# Side-chain substitutions in a minibinder against ribosomal protein S22

The starting design was an 80-residue minibinder that lay with its second and third helices against the target, eukaryotic 40S ribosomal protein S22.

Target sequence: MVRVSVLNDCLNNIVNGERRGKRQVLIRPSSKVIVKFLSVMQRHGYIGEFEIVDDHRAGKIIVQLNGRLNKTGVISPRYNVQVDQIENWVNLLLPARSFGILILTTSSGILDHEEARRKHVGGKILGYVY

Starting binder sequence: PEGYSEEELQDKFFEELKKYNPSIAKLIEEYFAQIDADKSLSKEEKKEIKREARKLFVEAIIEKDPSYKEFLEKYFGLNQ

Computed backbone of the complex, before any changes:
């Protein structure tokens, strides 16, 4: 059975909101993985600020959109990628070498692909953003 | 459209991928091998996941190199 990913739903909501010209989107639920993925996107300027709202349940996230996100998606299932294979995944998934980011979960946390290379760690690709 | 089995579609996919870029072909072969080894997936789930993965990877290749549009039509348009 192919599982519906909560992260995939989050990213689809964000990119759909961007395509429709919305200024913000509401994300449910909040999770550590989603928050860290959004944090990497924000650091790179693909989204504006986001706010975690405690609703005494799984939480909500309000994300400000800035018109800079073209595409994002998940890679599922998530399997280990060795550090020396990261460039090949970049070449496959991103439109150009210096355009966009891959986001990985690693033993050193959730990192973009350049951070993972600098730390010489592999991990599992969560998704891509450009 | 042709009635390729899933195994035949996978074989043709990788045959054409090796012509496109052997390093990327190896990368995707290793990814598919991990799907096959994944004990949390049923046989039907593995088929579905591989089908979606082929679509994703072919679309990514065509976005970078539209001359490979025939590649997609050969393996996805014939089975529409």
């Amino acid at each position: 059975m192919v599982r519906v990913s909560v992260l995939n739903d989050c990213l689809n909501n964000i990119v759909n909101g961007e395509r429709r010209g919305k200024r913000q989107v509401l994300i449910r639920p909040s999770s550590k993985v989603i928050v860290k993925f959004l944090s990497v996107m924000q650091r790179h300027g693909y989204i504006g600020e986001f706010e975690i709202v405690d609703d005494h349940r799984a939480g909500k996230i309000i994300v400000q959109l800035n018109g800079r996100l073209n595409k994002t998606g998940v890679i599922s299932p998530r399997y280990n990628v060795q550090v020396d294979q990261i460039e090949n995944w970049v070449n496959l998934l991103l439109p150009a070498r210096s355009f966009g980011i891959l986001i990985l979960t690693t033993s050193s946390g959730i990192l973009d692909h350049e951070e993972a290379r600098r730390k010489h760690v592999g991990g599992k690709i969560l998704g891509y953003v450009y | 459209p042709e009635g390729y089995s899933e195994e035949e579609l996978q074989d043709k996919f990788f045959e054409e991928l090796k012509k496109y870029n052997p390093s990327i072909a190896k990368l995707i072969e290793e990814y598919f091998a991990q799907i096959d080894a994944d004990k949390s997936l049923s046989k039907e789930e593995k088929k579905e996941i591989k089908r979606e993965a082929r679509k994703l990877f072919v679309e990514a290749i065509i976005e970078k190199d539209p001359s490979y549009k025939e590649f997609l039509e050969k393996y996805f348009g014939l089975n529409q």

Binder I24, I28, F57, A60 and I61 surrounded L92 on a target helix, while binder L27, Y31 and F57 met the nearby W89. Binder Y31, Q34, I35, D38 and I49 lay along the target loop running from I75 to Y79. Elsewhere, binder E30, E63 and K64 made hydrogen bonds, and E48 touched the target's N-terminus.

All structures and binding outcomes described here were computed, not measured. Each variant was built on and compared with the current lead, initially the starting design.

## 1. F57W+A60L

Relative to the current lead, F57W+A60L weakened predicted binding. Binder F57 had packed against target W89, L92 and L93, but tryptophan lost L93. Binder residue 60, now leucine, traded L92 for L93. Two enlargements may have crowded this hydrophobic patch, and neither was kept.

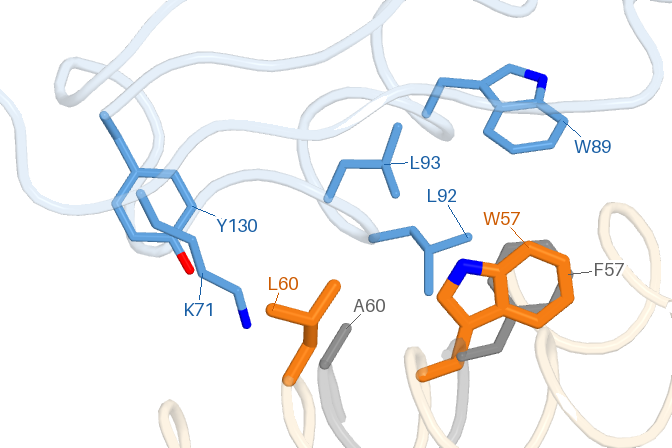
F57W+A60L near target W89, L92 and L93, with old side chains in gray, new ones in orange and target residues in blue. These views use one predicted model apiece and draw its polar contacts as dashes; some don't hold up in repeat predictions, and the text doesn't count them.

## 2. Y31G+F57W

Following Y31G+F57W, the modelled complex was much less stable. Binder Y31 had packed against target I75, Y79 and W89 and hydrogen-bonded to the backbone of S76 and P77. Glycine only grazed the loop. The binder shifted, its W57 hydrogen-bonded to target Y79, and its E30 lost the bond to target Q85. The new contacts apparently could not replace the tyrosine.

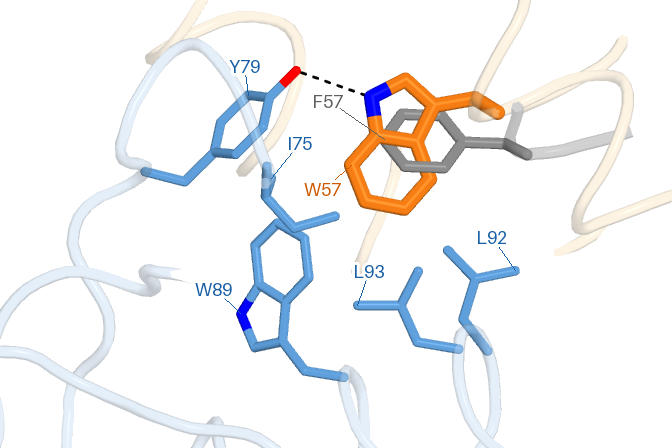
F57W with target Y79, W89, L92 and L93.

## 3. S23E+I49Y

With S23E+I49Y, the binder was predicted to bind the target more readily. Binder residue 23 still only brushed target N88. Tyrosine at binder position 49 kept the isoleucine's contacts with target V2 and P77 and added S76, while binder I35 also reached P77. Broader coverage of the loop by an aromatic ring is a plausible explanation, although the substitutions were not separated. Both were carried forward in the new lead.

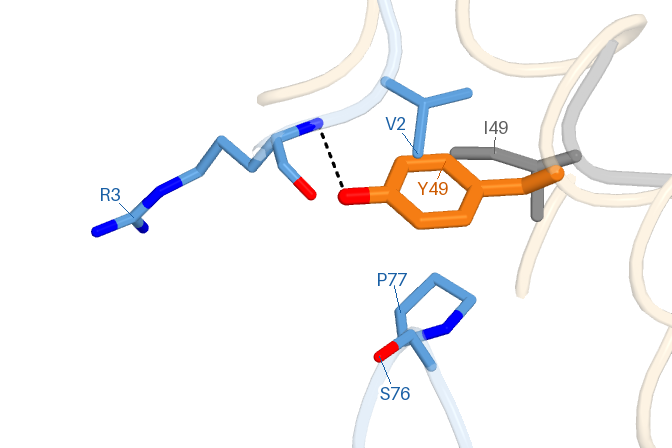
I49Y with target V2, S76 and P77.

## 4. E23K+Y31A

For E23K+Y31A, predicted binding deteriorated sharply. Binder K23 packed against target N88, but A31 retained only Y79 of the tyrosine's partners and made neither backbone hydrogen bond. Binder D38 also lost target Y79, and I28 lost L92, despite new contacts with target Q85 and N80. A methyl group was probably too small to bridge the target's loop and helix.

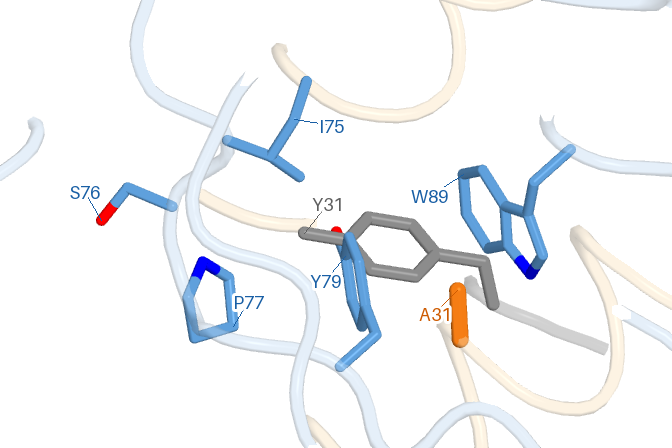
Y31A with target I75, S76, P77, Y79 and W89.

## 5. E52F+A53Q

After E52F+A53Q, the computed complex was about equally stable. Neither binder position had previously made a steady contact. F52 now packed against target N8, and Q53 lay on target I75 and S76 while hydrogen-bonding to the V74 backbone. The added contacts brought no evident benefit, and the lead was unchanged.

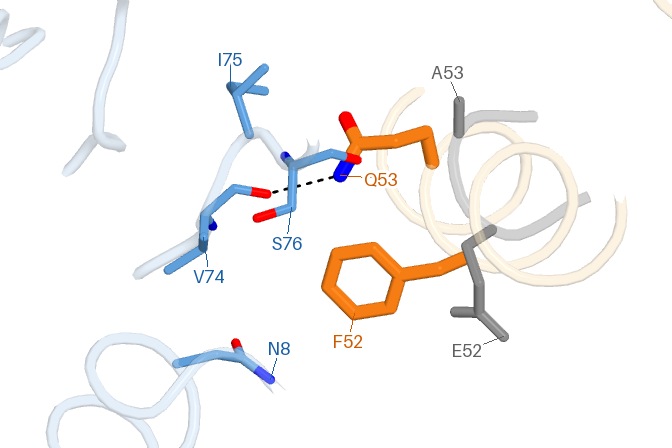
E52F+A53Q with target N8, V74, I75 and S76.

## 6. E23T+D65K

Carrying E23T+D65K, the binder was expected to bind much as before. Binder T23 skimmed target N88 just as glutamate had, and loop position 65 had no steady contact with either charge. Both sites seemed too peripheral for these changes to matter.

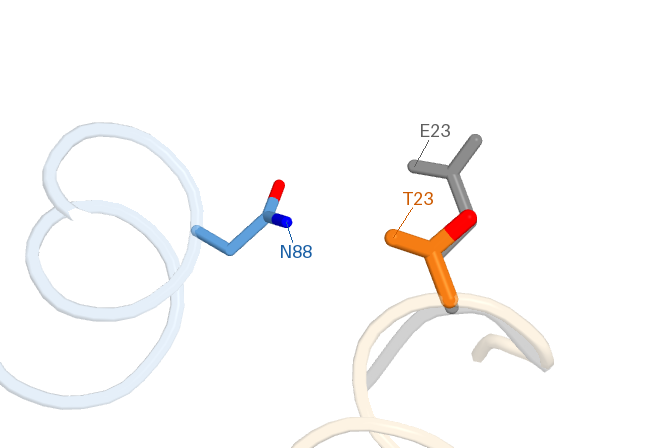
E23T beside target N88.

## 7. E23T+A53Q

E23T+A53Q left predicted binding essentially unchanged. Binder T23 again made minimal contact with target N88. This time binder Q53 hydrogen-bonded to the backbone of target S76, and binder L56 reached target I75. The glutamine's changing partner suggested that it had no strongly preferred site.

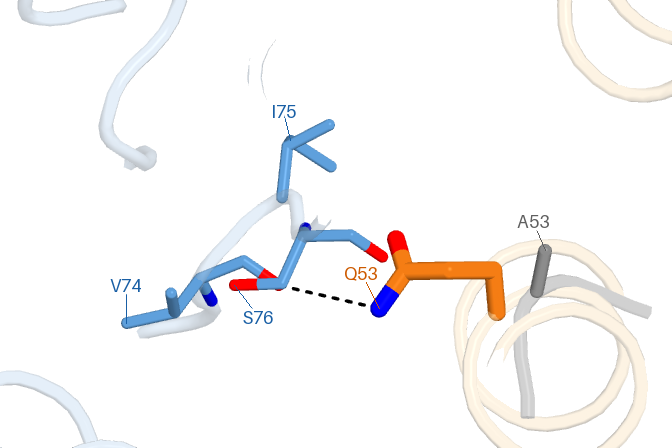
A53Q with target V74, I75 and S76.

## 8. Y49W+K64Y

Following Y49W+K64Y, the modelled complex was less stable. Binder W49 touched the same target residues as the tyrosine, and binder E48 gained a hydrogen bond to the target V2 backbone. Binder Y64 still packed against target P95 but lost the lysine's bonds to the backbone of N91 and L92. A flexible amine suits carbonyls exposed at the end of a helix, so its removal was the likelier cause.

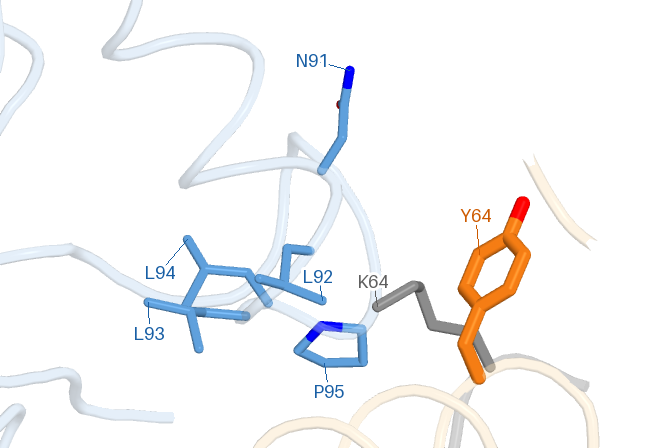
K64Y with target N91, L92 and P95.

## 9. E45S+E63K

With E45S+E63K, the binder was predicted to engage the target about as readily as the lead did. Binder S45 came into faint contact with target M1 and V2. Binder E63 had only grazed target Y130 in this lead, whereas lysine packed against Y130 and P95. Binder K64 lost its bond to target L92, so gains and losses may have cancelled.

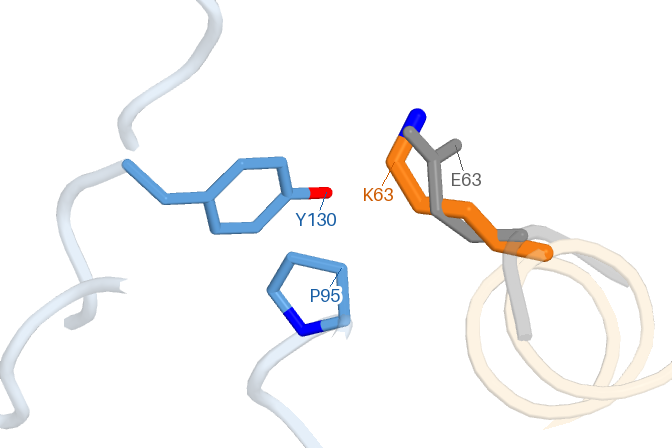
E63K with target P95 and Y130.

## 10. E23T+E48D

Against the current lead, E23T+E48D made no appreciable difference to computed binding. Binder residue 23 remained marginal. The shorter acid at binder position 48 kept target V2 and added packing and a backbone hydrogen bond with M1. Chain ends are often mobile, which may limit the value of such contacts.

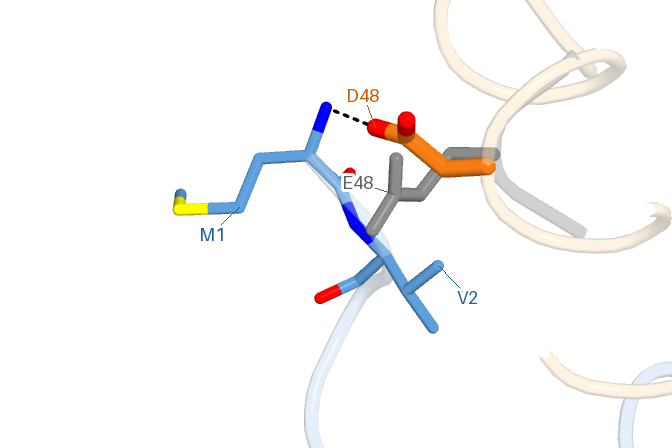
E48D with target M1 and V2.

## 11. Y31W+I35R

After Y31W+I35R, the complex was predicted to be far less stable. The binder could not be placed reliably, so no new contacts could be assigned. Binder Y31 had bonded to the target loop, and I35 had packed against its P77 and Y79. A larger ring and a charged side chain may have been incompatible with that surface.

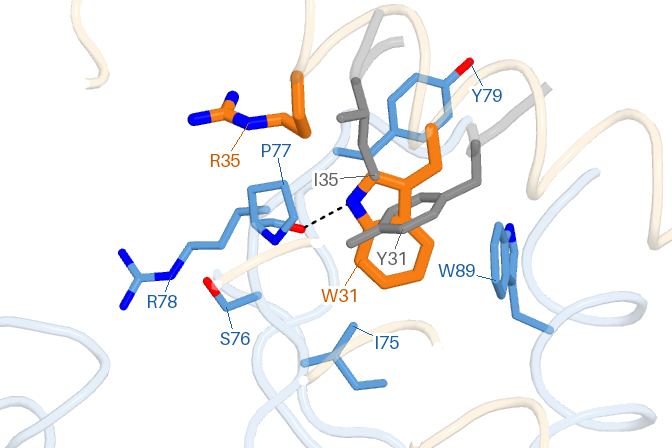
Y31W+I35R with target S76, P77, Y79 and W89.

## 12. Y31L+L56E

Bearing Y31L+L56E, the binder was expected to bind much less readily. Again, no trustworthy bound arrangement emerged. Leucine at binder position 31 lacked the tyrosine's ring and hydroxyl, while glutamate put a charge where binder L56 had packed against target Y128. Either change could have contributed.

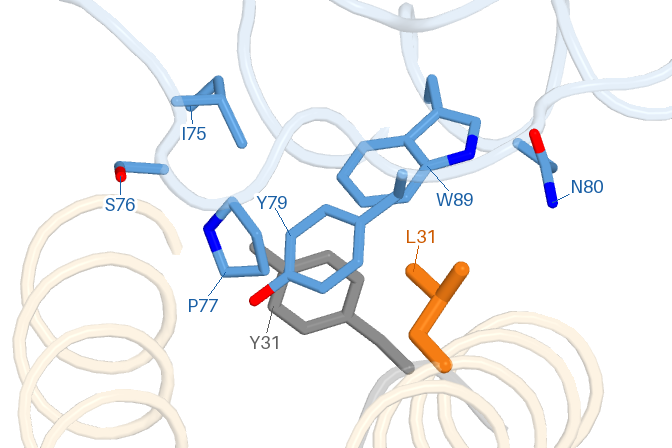
Y31L with target I75, S76, P77, Y79 and W89.

## 13. I28T+Y31W

With I28T+Y31W, predicted binding fell steeply. Binder W31 packed against target I75, P77, Y79 and W89 but made neither backbone hydrogen bond. The smaller, polar T28 nearly lost target L92. Aromatic bulk thus appeared insufficient at binder position 31, although poorer packing at position 28 may have shared the cost.

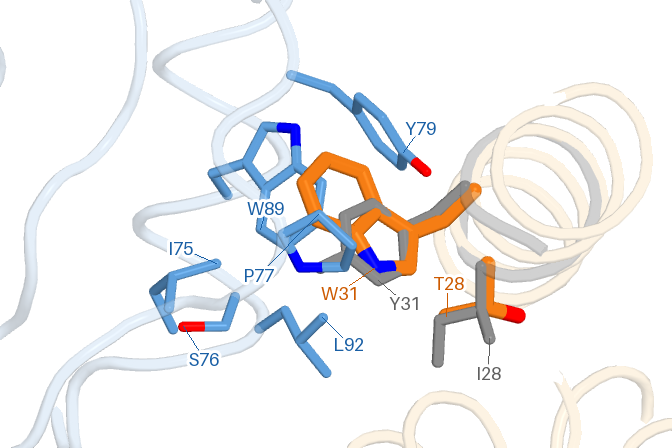
I28T+Y31W with target I75, P77, Y79, W89 and L92.

## 14. I35A+L41Y

Following I35A+L41Y, the computed complex was considerably less stable. Binder A35 kept target Y79 but lost P77, which the tyrosine in the binder's loop now contacted. Farther away, binder K64 lost its bond to target L92 and its packing on P95. Redistributing bulk around the proline may have disturbed how the binder sat, despite new contacts with target Q85 and N80.

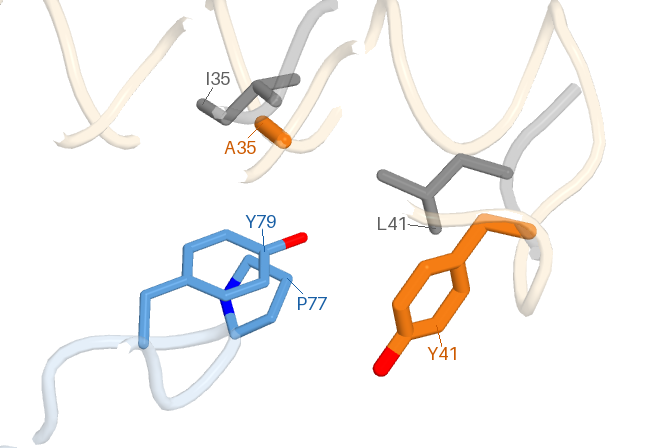
I35A+L41Y with target P77 and Y79.

## 15. L27D+L78A

With L27D+L78A, the binder was predicted to bind more readily. Binder L27 had packed against target N88 and W89, whereas aspartate hydrogen-bonded to Q85 and N88. Binder I28 now reached target W89, and I24 gained N88. A carboxylate probably suited the two amides better, while a neighbour took over the hydrophobic contact. Binder residue 78 had no steady contact before or after, though an indirect effect could not be excluded. This variant became the current lead.

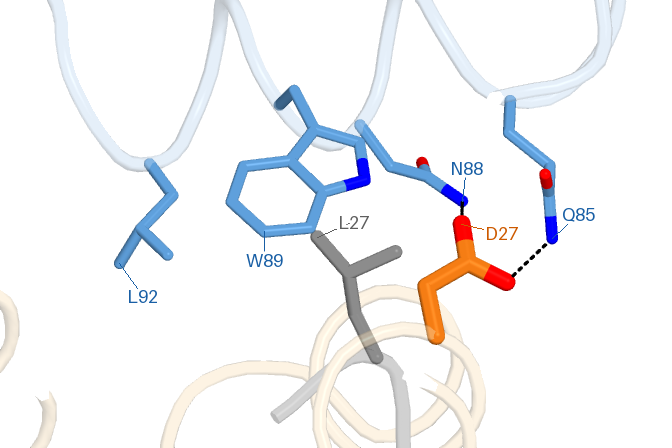
L27D with target Q85, N88, W89 and L92.

## 16. I24M+Q34F

For I24M+Q34F, modelled binding deteriorated markedly. Binder I24 had packed against target N88, N91 and L92, but methionine kept only L92. Binder F34 extended its contacts from target Y79 to P77 and R78, and binder E59 formed a salt bridge with target K71. However, binder D27 lost target Q85, and I28 lost W89. Looser packing on the target helix apparently outweighed the gains.

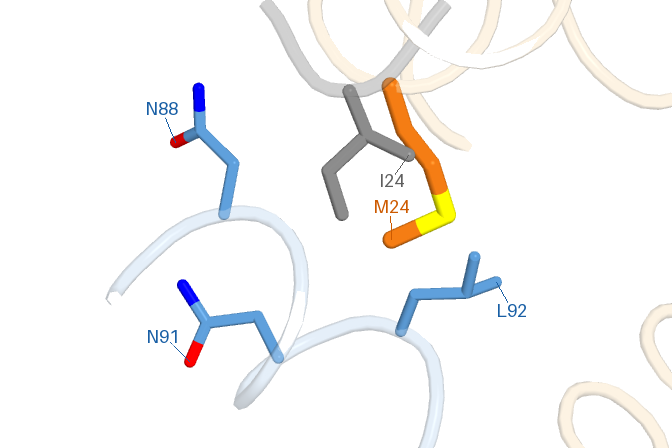
I24M with target N88, N91 and L92.

## 17. E23R+K64Y

After E23R+K64Y, the predicted complex was less stable. Binder R23 scarcely met target N88. Binder Y64 lost both backbone hydrogen bonds and only brushed target P95, and binder E63 lost its bond to target Y130. Together with variant 8, this supported a preference for lysine at the end of the target helix.

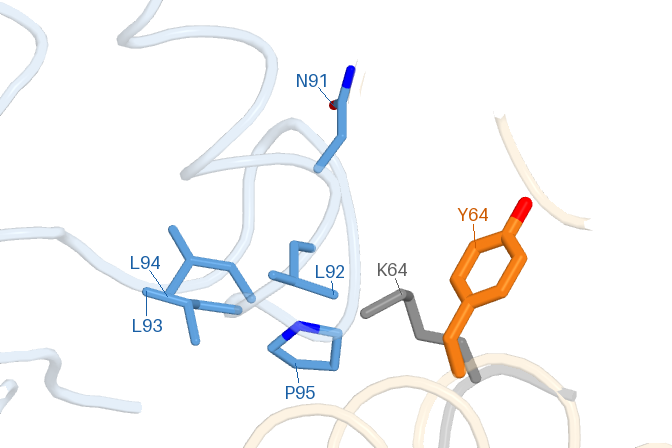
K64Y with target N91, L92 and P95.

## 18. F57L+E63L

Carrying F57L+E63L, the binder was expected to bind less readily. Binder L57 kept target L92 but lost W89 and L93. Binder L63 packed against target P95 and Y130, giving up the glutamate's salt bridge to K71 and hydrogen bond to Y130. Both losses were plausible causes, and a new salt bridge from binder E45 to target R3 did not appear to compensate.

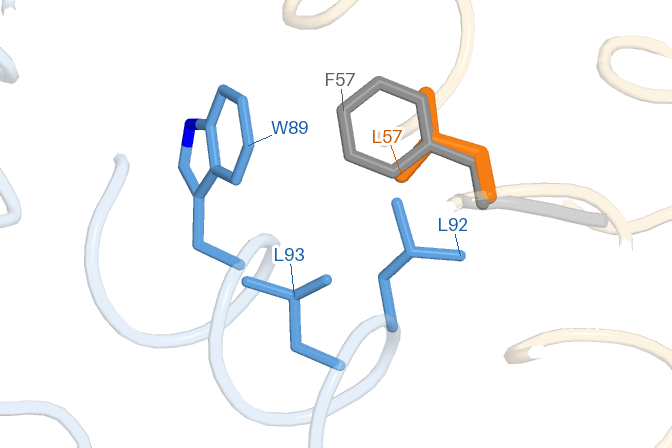
F57L with target W89, L92 and L93.

## The best design and the target's preferences

Variant 15 was the best design overall, carrying S23E, L27D, I49Y and L78A. It was predicted to bind better than the starting design, with a confidently modelled interface.

Final binder sequence: PEGYSEEELQDKFFEELKKYNPEIAKDIEEYFAQIDADKSLSKEEKKEYKREARKLFVEAIIEKDPSYKEFLEKYFGANQ

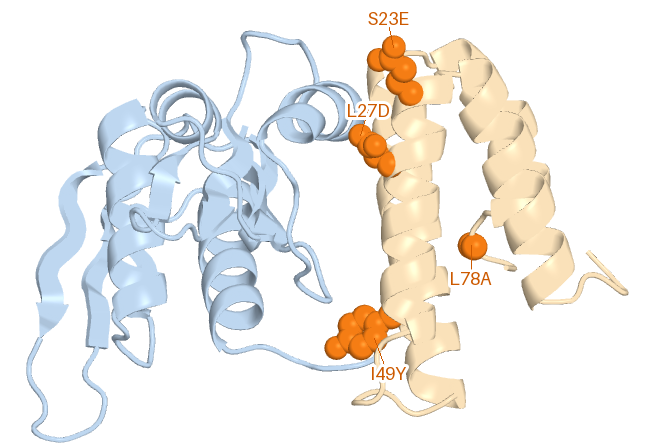
The final complex, with the target in pale blue, the binder in pale orange and side chains that differ from the start as orange spheres.

Although substitutions were always tested in pairs, the predictions consistently favored tyrosine at binder position 31, where it packed against target I75, Y79 and W89 and bonded to the loop backbone. Every variant replacing it, whether with glycine, alanine, leucine or tryptophan, fared far worse. Around the same target loop, the predictions favored binder I35 and Y49.

On the hydrophobic patch of target W89, L92 and L93, they favored isoleucine at binder positions 24 and 28 and phenylalanine at 57, with neither tryptophan nor leucine there. At its polar borders, they favored binder D27 facing target Q85 and N88, and binder K64 facing the backbone of N91 and L92. Binder E63 paired with target K71 and Y130, although an earlier lead tolerated lysine.

The changes tried at binder positions 45, 48, 52, 53 and 65 offered no net predicted gain, and position 23 appeared permissive. Overall, the predictions argued against resizing central side chains or trading their backbone hydrogen bonds for bulk, and extra peripheral contacts did not make up for those losses.